Sequential mutation of a nanobody modelled against the ATP-binding protein BceA

The most distinctive residue of this site is an aspartate, a lone negative charge in a loop whose neighbours are two leucines, an asparagine and an isoleucine. The loop belongs to the bacitracin export ATP-binding protein BceA from Clostridium, and the binder is a nanobody that covers it with its second and third complementarity-determining regions, CDR2 and CDR3. Every structure and every binding outcome below is the output of a structure prediction model, not a measurement. Whether any of these designs really binds is unknown.

Target, BceA: MEILSTEDIIKVYEWNLEVNPTNVLNGINLSIESGEFTAIMGQSGSGKTTLLNILSGIDKPTSGTVKIMNQYITSLDKTERSIFRRENLGIIFQNFNLLDNITLAENAALPLIFKGISTEKINEKIKEYFTFFNIYNIRNKYPYNVSVGEQQRVTACRALINDPCIILADEPTSSIDPNTSKKFMKYLQKINEQKRATILMATHDIYAASCCSRVIFIKSGRIFADIYTKGDQHTFFNRILDTLAVISGE
Parent nanobody at the outset: EVQLQASGGGLVQAGGSLRLSCAASGRTSSNYIDAWFRQAPGKEREFVTAIIELLGVTSYTDSVKGRFTISRDNAKNTVYLEMNSLKPEDTAVYYCATDPFLDLGFLGNLQAYDYWGQGTQVTVSS

The two are predicted to dock like this:
Amino acid sequence: MEILSTEDIIKVYEWNLEVNPTNVLNGINLSIESGEFTAIMGQSGSGKTTLLNILSGIDKPTSGTVKIMNQYITSLDKTERSIFRRENLGIIFQNFNLLDNITLAENAALPLIFKGISTEKINEKIKEYFTFFNIYNIRNKYPYNVSVGEQQRVTACRALINDPCIILADEPTSSIDPNTSKKFMKYLQKINEQKRATILMATHDIYAASCCSRVIFIKSGRIFADIYTKGDQHTFFNRILDTLAVISGE
Amino acid sequence: EVQLQASGGGLVQAGGSLRLSCAASGRTSSNYIDAWFRQAPGKEREFVTAIIELLGVTSYTDSVKGRFTISRDNAKNTVYLEMNSLKPEDTAVYYCATDPFLDLGFLGNLQAYDYWGQGTQVTVSS
Repeated sequence: MEILSTEDIIKVYEWNLEVNPTNVLNGINLSIESGEFTAIMGQSGSGKTTLLNILSGIDKPTSGTVKIMNQYITSLDKTERSIFRRENLGIIFQNFNLLDNITLAENAALPLIFKGISTEKINEKIKEYFTFFNIYNIRNKYPYNVSVGEQQRVTACRALINDPCIILADEPTSSIDPNTSKKFMKYLQKINEQKRATILMATHDIYAASCCSRVIFIKSGRIFADIYTKGDQHTFFNRILDTLAVISGE
Repeated sequence: EVQLQASGGGLVQAGGSLRLSCAASGRTSSNYIDAWFRQAPGKEREFVTAIIELLGVTSYTDSVKGRFTISRDNAKNTVYLEMNSLKPEDTAVYYCATDPFLDLGFLGNLQAYDYWGQGTQVTVSS
């Protein structure tokens, strides 16, 4: 079942129109099926973050459409897009943006708190996800009392706690060391496999991309390549490397 | 229509302090998120800090934790950034921003904020 699709997404920043108009996205057509774990890769400035911002509805395309769960989010006004994100999307960014003066559990629970969900239900969801990510024992600590890897797992719980139809992640491993990154990717693989979570992740990390089942490559605001794993992660890693070498060779 | 006026920038020696102000007008509710961003020469605009008025909660980028404090005076409709122990790498144009919709996970995203003040220059000399 298709969960997210785009039709001819074009993005030009107003700043570029005034000084040096160039398209950041130049006609993006993509489709994501429910249960996919897909990476978006490309060089710095290729349009990855711009695309994720448009897919989340935080930014609007210059032209084209985004459809999520059979609803055109590009036709919604700002209030409607904000409600849509809160109810249907999970967001993981490289900058954790945890609130420093509340606990880890309170940080993760914010989406449910803003929906007015009962304390009892919130505690159940916190126990479920914090246990899944092996952080339940630190739930009452503050962000400054825990490791970067633990903070990242809290952001993943925050993204999942409202049971989103799709998780959008923008460079979720860029702020953490390689060993911690590998552990985090195992948690994302597990949530995809066991809970059938749909995940779309922008990354420059080849290992992280090799953990996905599909990689979409963007060059100069266009889809350059779109490859699927054949099951062997090592082989997939090498295919990703080869494709990036072609992109760099122009 | 929300309008923001940022002020309080200037030249200060390393280790010094400054207080930035961002006065707001035209707000339609009390549930705004307020943020400070900064842009050093040749670099992209980056998140510094945000305050969510309804909850009294704050977030800071790592490089300013313990040195900068965001606060809000509701009576004056003004957001402050107290900057202490300033370093040359804090040199930038500082921008205040606000939005009536809280989008968790997007606090540091420029596109989450519809309303921006003009910048105020902060220069920290060694």

Numbering is sequential along each chain, so nanobody positions do not follow an antibody scheme. The aspartate is target D100. In the starting model, binder K65 forms a salt bridge with it, and the backbones of binder T58 and Y60 hydrogen-bond to it. CDR3 covers the rest of the site, which includes target K78 and R85 on helices, a greasy patch around target I58, I91 and F93, and a second one at target L110 and F114. Each mutant below is compared with the parent, meaning the best design so far.

1. The mutation is F106Y, in CDR3. In the parent, F106 packs against target S56, I58, R85, I91 and F93. On this prediction, F106Y would make binding weaker, and the parent is kept. Y106 still lies against I58, R85, I91 and F93 but loses S56. The added hydroxyl finds no hydrogen-bonding partner in the model, so the likely cost is a polar group placed in a mostly hydrophobic pocket.

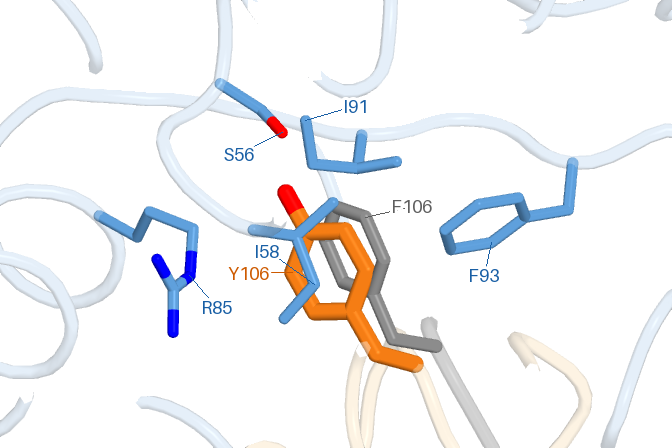
Close-up of F106Y, with the old side chain in gray, the new one in orange and target residues S56, I58, R85, I91 and F93 in blue. Throughout, dashed lines are the polar contacts of just the one model drawn; the text counts only contacts that most of the models share.

2. This mutant combines L104I + N109Y + A112W, all in CDR3. In the parent, L104 packs on target L110 and F114, N109 hydrogen-bonds to target N53, and A112 rests on target I58. Status of L104I + N109Y + A112W: predicted affinity diminished versus the running best, so the parent stands. The contacts do not explain this. I104 adds target L99, Y109 reaches N53, I58 and F93, W112 keeps I58 and gains a backbone hydrogen bond to K78, and the backbone of binder G105 bonds to N97. Two much larger side chains may be hard to accommodate together, but no single mutation can be blamed.

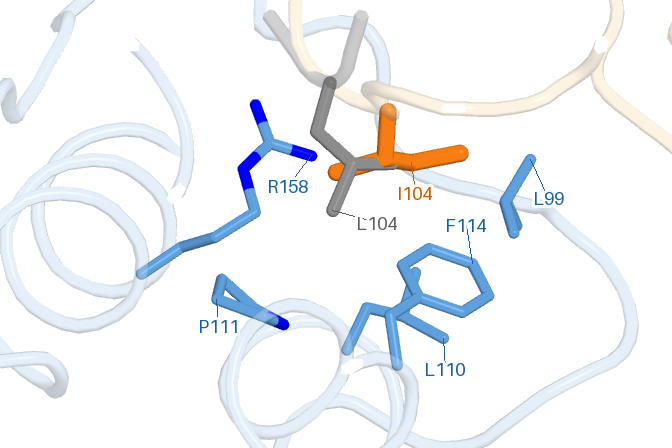
Close-up of L104I beside target residues L99, L110, P111, F114 and R158.

3. The mutant D99Y + G105N + F106S changes three CDR3 positions. D99 forms a salt bridge with target K78, G105 lies at the edge of contact with target F93, N97 and R158, and F106 fills the pocket described above. Here's what D99Y + G105N + F106S does to this binder: it lowers the predicted affinity, and the parent is unchanged. Y99 has no lasting contact with the target, N105 packs on I91, and S106 only grazes I58 and F93. Binder A112 also loses I58. The likely reason is the loss of both a charge pair and a large hydrophobic side chain, though their shares cannot be separated.

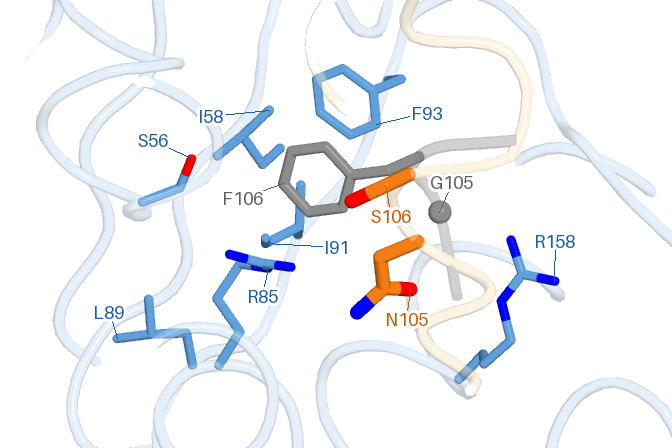
Close-up of G105N and F106S beside target residues S56, I58, R85, L89, I91, F93 and R158.

4. The mutant V57N + D103N + Q111M spans CDR2 and CDR3. V57 packs on target L99 and N101. D103 touches target I58, hydrogen-bonds to S82 and forms a salt bridge with R85. Q111 packs on target D59. On this prediction, V57N + D103N + Q111M would make binding much weaker, and the parent is retained. N57 keeps both of its neighbours, N103 keeps only a hydrogen bond to R85, and M111 adds I58 to D59. The backbone bond from binder Y60 to target D100 disappears. A polar asparagine against L99 is one plausible cost, but the three mutations are not resolved from one another.

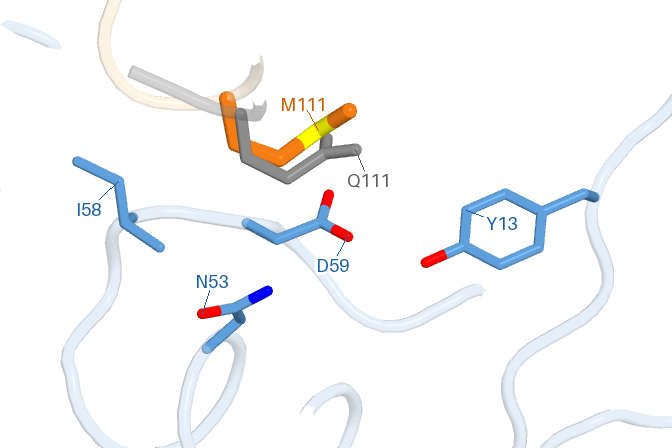
Close-up of Q111M beside target residues Y13, N53, I58 and D59.

5. The mutation is L107E, in CDR3, where L107 packs on target N97. Status of L107E: predicted affinity strongly diminished versus the running best, and the parent is kept. The model does not settle on a trustworthy placement for this mutant, so no new contacts can be described. The likely reason is the exchange of a hydrophobic side chain for a negatively charged one at a position that the parent holds against the target.

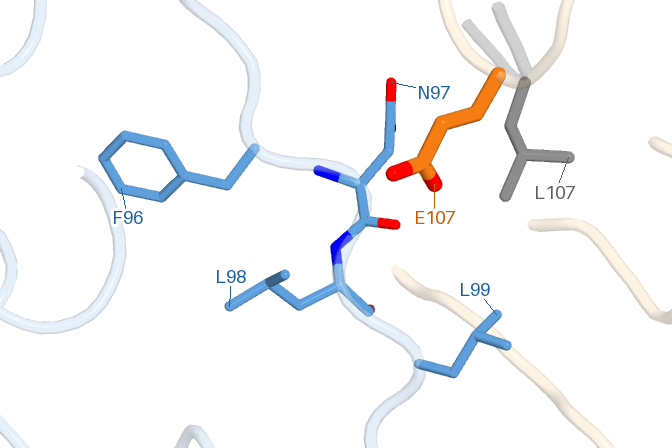
Close-up of L107E, laid onto the pose of the earlier design, beside target residues F96, N97, L98 and L99.

6. The mutant F101Y + L104I + G108S again lies entirely in CDR3. F101 packs on target K78 and T79, L104 on target L110 and F114, and G108 comes close to target N97 with little real contact. Here's what F101Y + L104I + G108S does to this binder: it raises the predicted affinity, and all three mutations pass into the new parent. Y101 extends its packing to S82 and gains a backbone hydrogen bond there, while I104 keeps both of its partners. S108 hydrogen-bonds to N95 and N97, and the backbone of binder G105 also bonds to N97. Serine probably helps by offering a polar side chain to two asparagines where glycine had none, but the gain belongs to the set.

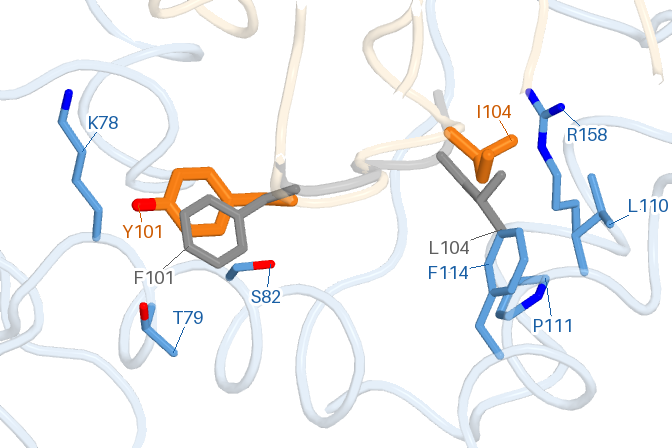
Close-up of F101Y and L104I beside target residues K78, T79, S82, L110, P111, F114 and R158.

7. The mutation is D103W, in CDR3. In the current parent, D103 packs on target I58 and forms a salt bridge with target R85. On this prediction, D103W would make binding much weaker, and the parent remains. W103 moves onto target R86, I91, F93 and P111. Three CDR2 hydrogen bonds vanish: from G56 to N101, from T58 to D100 and from S59 to L98. The likely reason is size, since so large a side chain could displace CDR2 from its loop while also giving up the charge pair.

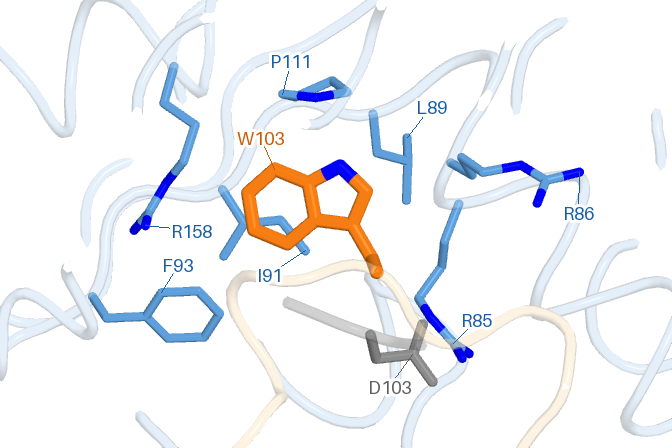
Close-up of D103W beside target residues R85, R86, L89, I91, F93, P111 and R158.

8. The mutant is G56W + S59E + Y101N. The backbone of G56 hydrogen-bonds to target N101. The side chain of S59 bonds to the backbone of target L98 and packs on L99. Y101 covers target K78, T79 and S82. Status of G56W + S59E + Y101N: predicted affinity diminished versus the running best, with no change of parent. W56 makes only marginal contact with N101, E59 keeps L99 but sits near target D100, and N101 of the binder retains S82 alone. The backbone bonds from binder T58 and Y60 to D100 are lost. Repulsion between two negative charges, E59 and D100, is a plausible contributor, not an isolated one.

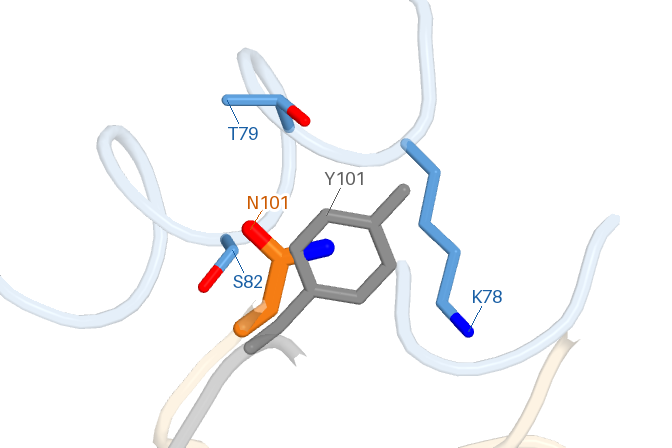
Close-up of Y101N beside target residues K78, T79 and S82.

9. The mutant V57A + D103N pairs CDR2 with CDR3. V57 packs on target L99, N101 and I102, and D103 packs on I58 and pairs with R85. Here's what V57A + D103N does to this binder: it raises the predicted affinity, and both mutations enter the new parent. A57 keeps L99 and I102, and N103 keeps I58 and hydrogen-bonds to R85. Binder Y101 gains a hydrogen bond to target T79, while binder L55 loses F114 and A112 loses I58. The contacts explain little of the gain. They do suggest that a neutral polar side chain can serve R85 without a full charge.

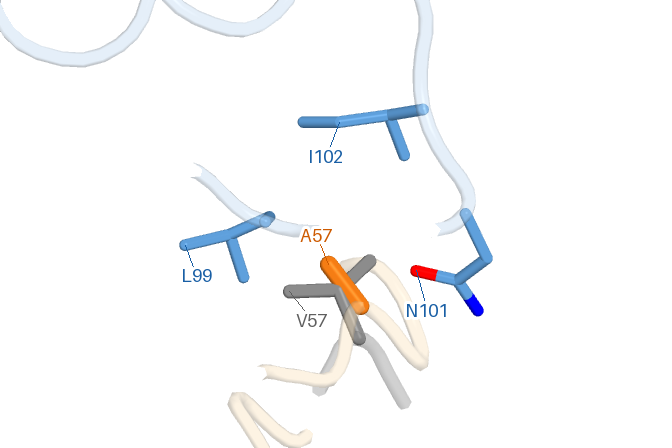
Close-up of V57A beside target residues L99, N101 and I102.

10. The mutation is T58A, in CDR2. The backbone of T58 hydrogen-bonds to target D100 and N101. On this prediction, T58A would make binding no different, and the parent keeps its threonine. A58 retains the backbone bond with D100 but not the one to N101. Small changes elsewhere go both ways: binder L55 regains F114 and A112 regains I58, while Y60 loses its backbone bond to D100. The likely reading is that the threonine side chain contributes little, because this position works mainly through its backbone.

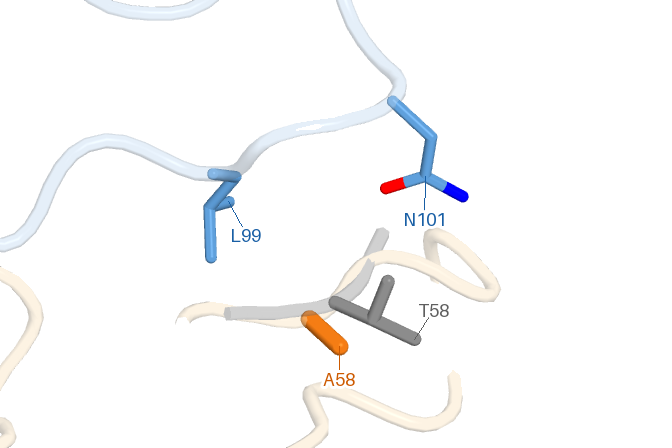
Close-up of T58A beside target residues L99 and N101.

11. The mutation is N103W, in CDR3, where N103 packs on target I58 and hydrogen-bonds to target R85. Status of N103W: predicted affinity diminished versus the running best, and the parent is kept. W103 lies on target R86, I91 and A159, and both former contacts are gone. Nearby, binder Y101 loses K78 and its hydrogen bond to T79. As with D103W, the likely reason is that a bulky, mostly hydrophobic side chain replaces a compact polar one that suited R85.

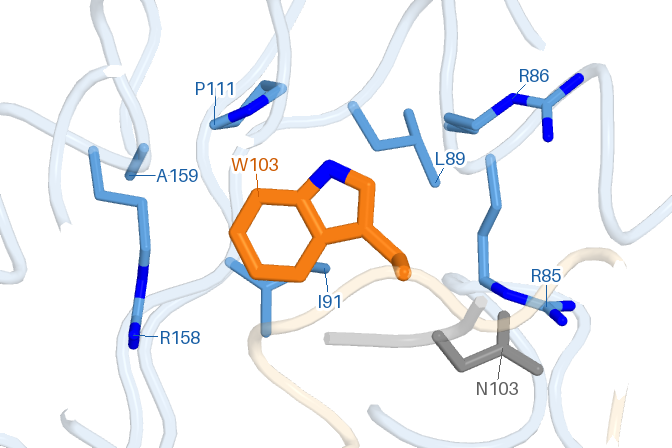
Close-up of N103W beside target residues R85, R86, L89, I91, P111, R158 and A159.

12. The mutant is T58P + S59D + Y101D. The backbone of T58 bonds to target D100 and N101, and S59 bonds to the backbone of L98 and packs on L99. Y101 packs on target K78, T79 and S82, with hydrogen bonds to T79 and, through its backbone, R86. Here's what T58P + S59D + Y101D does to this binder: it strongly lowers the predicted affinity, and the parent stands. P58 keeps only D100, and D59 bonds to N97 but brings a like charge close to D100. D101 forms a salt bridge with K78, yet packs only on S82. That new charge pair evidently does not compensate in the model. Repulsion at D100 may be part of the cost.

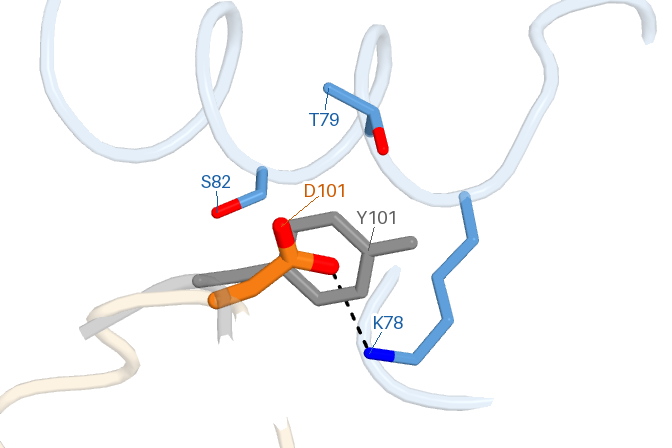
Close-up of Y101D beside target residues K78, T79 and S82.

13. The mutant is A57Y + S108N. A57 packs on target L99 and I102, and S108 hydrogen-bonds to target N95 and N97. On this prediction, A57Y + S108N would make binding much weaker, and the parent is unchanged. The nanobody settles in a shifted position. Y57 packs on L99 and N101, N108 keeps no lasting contact, and the backbone bonds from binder T58 to D100 and N101 are lost. A large ring where alanine sat close to the loop is the likelier cause of the shift, although the two mutations were not separated.

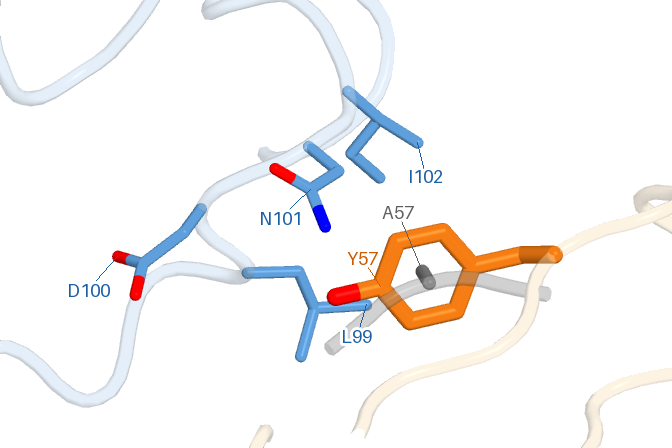
Close-up of A57Y beside target residues L99, D100, N101 and I102.

14. The mutation is Q111L, in CDR3, where Q111 packs on target D59. Status of Q111L: predicted affinity improved over the running best, and L111 joins the new parent. L111 still packs on D59, so the local contact is unchanged. Elsewhere, binder I52 reaches L110, the backbone of P100 bonds to R86, and Y101 trades K78 and its T79 hydrogen bond for I83. Leucine may gain by being easier to bury than glutamine, but the contacts only partly account for the result.

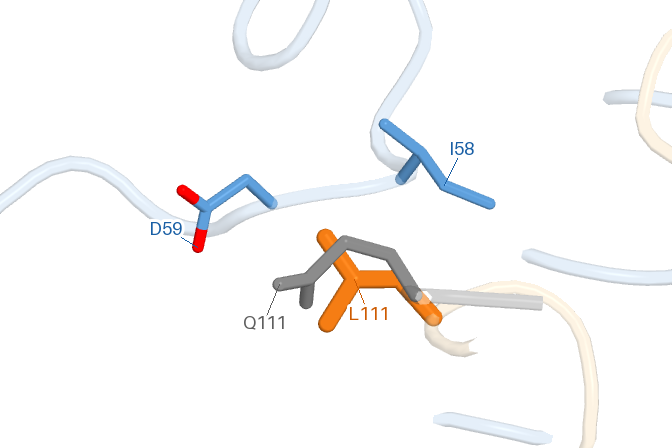
Close-up of Q111L beside target residues I58 and D59.

15. The mutant is T58K + L102Y + S108T. T58 bonds through its backbone to target D100 and N101, L102 lies loosely near target R86 and F114, and S108 bonds to target N95 and N97. Here's what T58K + L102Y + S108T does to this binder: it lowers the predicted affinity, and the parent is retained. K58 keeps both backbone bonds and packs on N101, and Y102 packs on F114. T108 is left with only glancing contact with the two asparagines. Binder I52 also loses L110 and F114. The lost hydrogen bonds at 108 are a likely factor, but not a proven one.

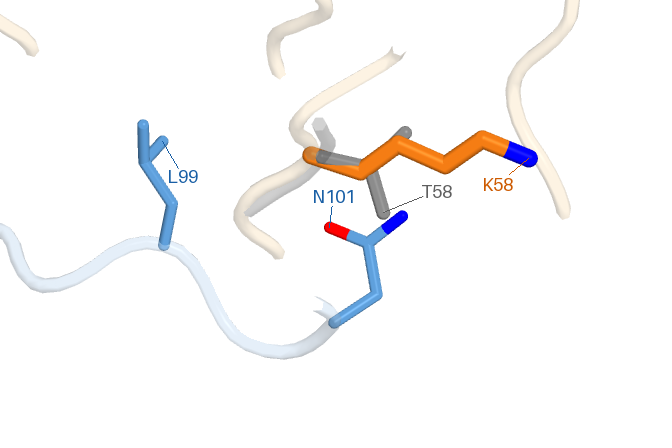
Close-up of T58K beside target residues L99 and N101.

16. The mutant is S59L + N109D. The side chain of S59 bonds to the backbone of target L98 and packs on L99, while N109 has only a faint contact with target I58. On this prediction, S59L + N109D would make binding weaker, and the parent is kept. L59 packs on N97 instead, and D109 makes no lasting contact. The backbone bond from binder P100 to R86 is also lost. The likely reason is that leucine cannot replace the hydrogen bond serine makes to L98, though N109D may contribute.

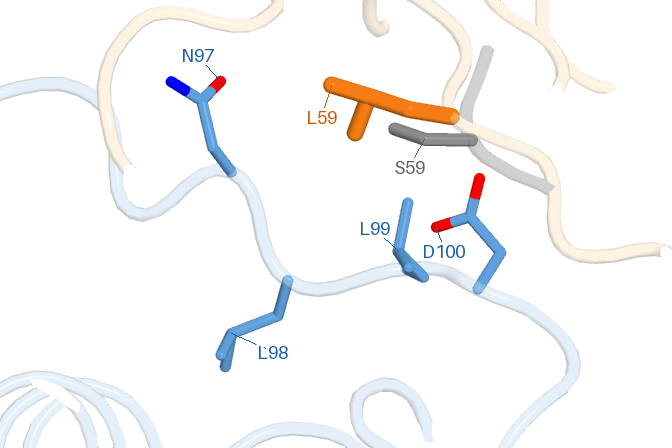
Close-up of S59L beside target residues N97, L98, L99 and D100.

17. The mutant is L107F + L111V + D114A, all in CDR3. L107 packs on target N97, L111 on D59 and D114 on K78. Status of L107F + L111V + D114A: predicted affinity diminished versus the running best, so the parent stands. Local contacts are kept or extended: F107 adds L99, V111 adds I58, and A114 still touches K78. The losses lie elsewhere, with binder I52 leaving L110 and F114 and P100 losing its backbone bond to R86. The contacts give no clear reason, and the three mutations are not separated.

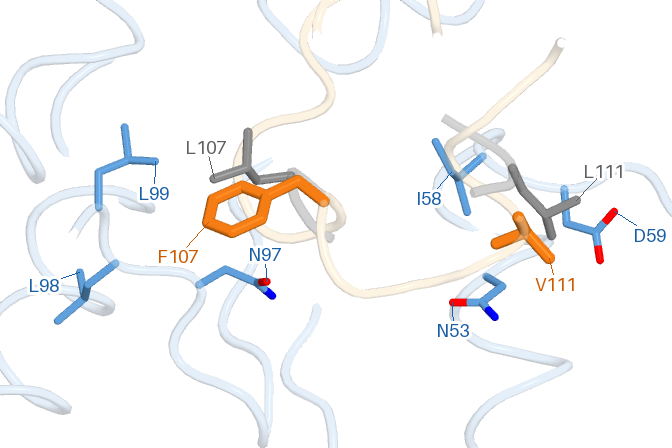
Close-up of L107F and L111V beside target residues N53, I58, D59, N97, L98 and L99.

The best design is therefore the mutant from paragraph 14, which carries V57A + F101Y + D103N + L104I + G108S + Q111L relative to the start. Its predicted affinity is far better than that of the starting nanobody, and its modelled interface is a confident one.

Best design: EVQLQASGGGLVQAGGSLRLSCAASGRTSSNYIDAWFRQAPGKEREFVTAIIELLGATSYTDSVKGRFTISRDNAKNTVYLEMNSLKPEDTAVYYCATDPYLNIGFLSNLLAYDYWGQGTQVTVSS

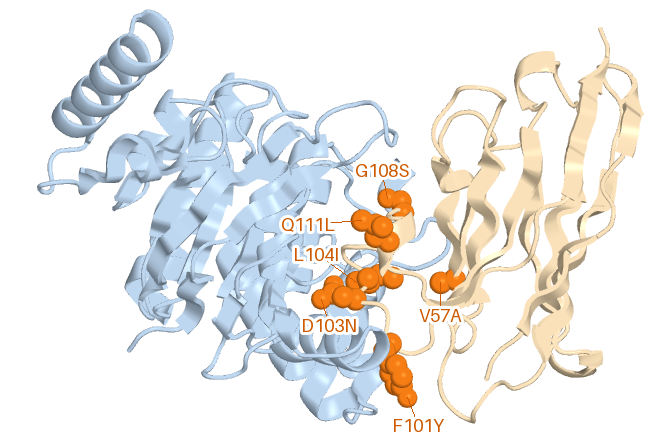
The whole final complex, with the target in pale blue, the binder in pale orange and the side chains that differ from the start as orange spheres.

The predictions favor a binder that holds the target loop from N97 to I102 with a compact CDR2. Position 57 does best small and nonpolar, since alanine is in the best design while asparagine and tyrosine appear only in weaker mutants. Position 58 tolerates alanine, which fits a role played by its backbone. Position 59 favors serine, and glutamate, aspartate and leucine all occur in weaker combinations. Acidic side chains near target D100 are best avoided, whereas K65, never varied here, pairs with it.

In CDR3, position 106 wants phenylalanine for the pocket of I58, I91 and F93, and even tyrosine is predicted to cost affinity. Position 103 wants a compact polar side chain facing R85. Asparagine serves in the best design, and tryptophan is unfavorable in both parents tested. Position 107 should stay hydrophobic and uncharged, with leucine the safest choice. Position 111 favors leucine over glutamine, the clearest single gain. More tentatively, because the evidence comes from combined mutations, tyrosine suits 101 beside T79 and S82, and serine suits 108 beside N95 and N97. Isoleucine is acceptable at 104, but its own effect remains unresolved.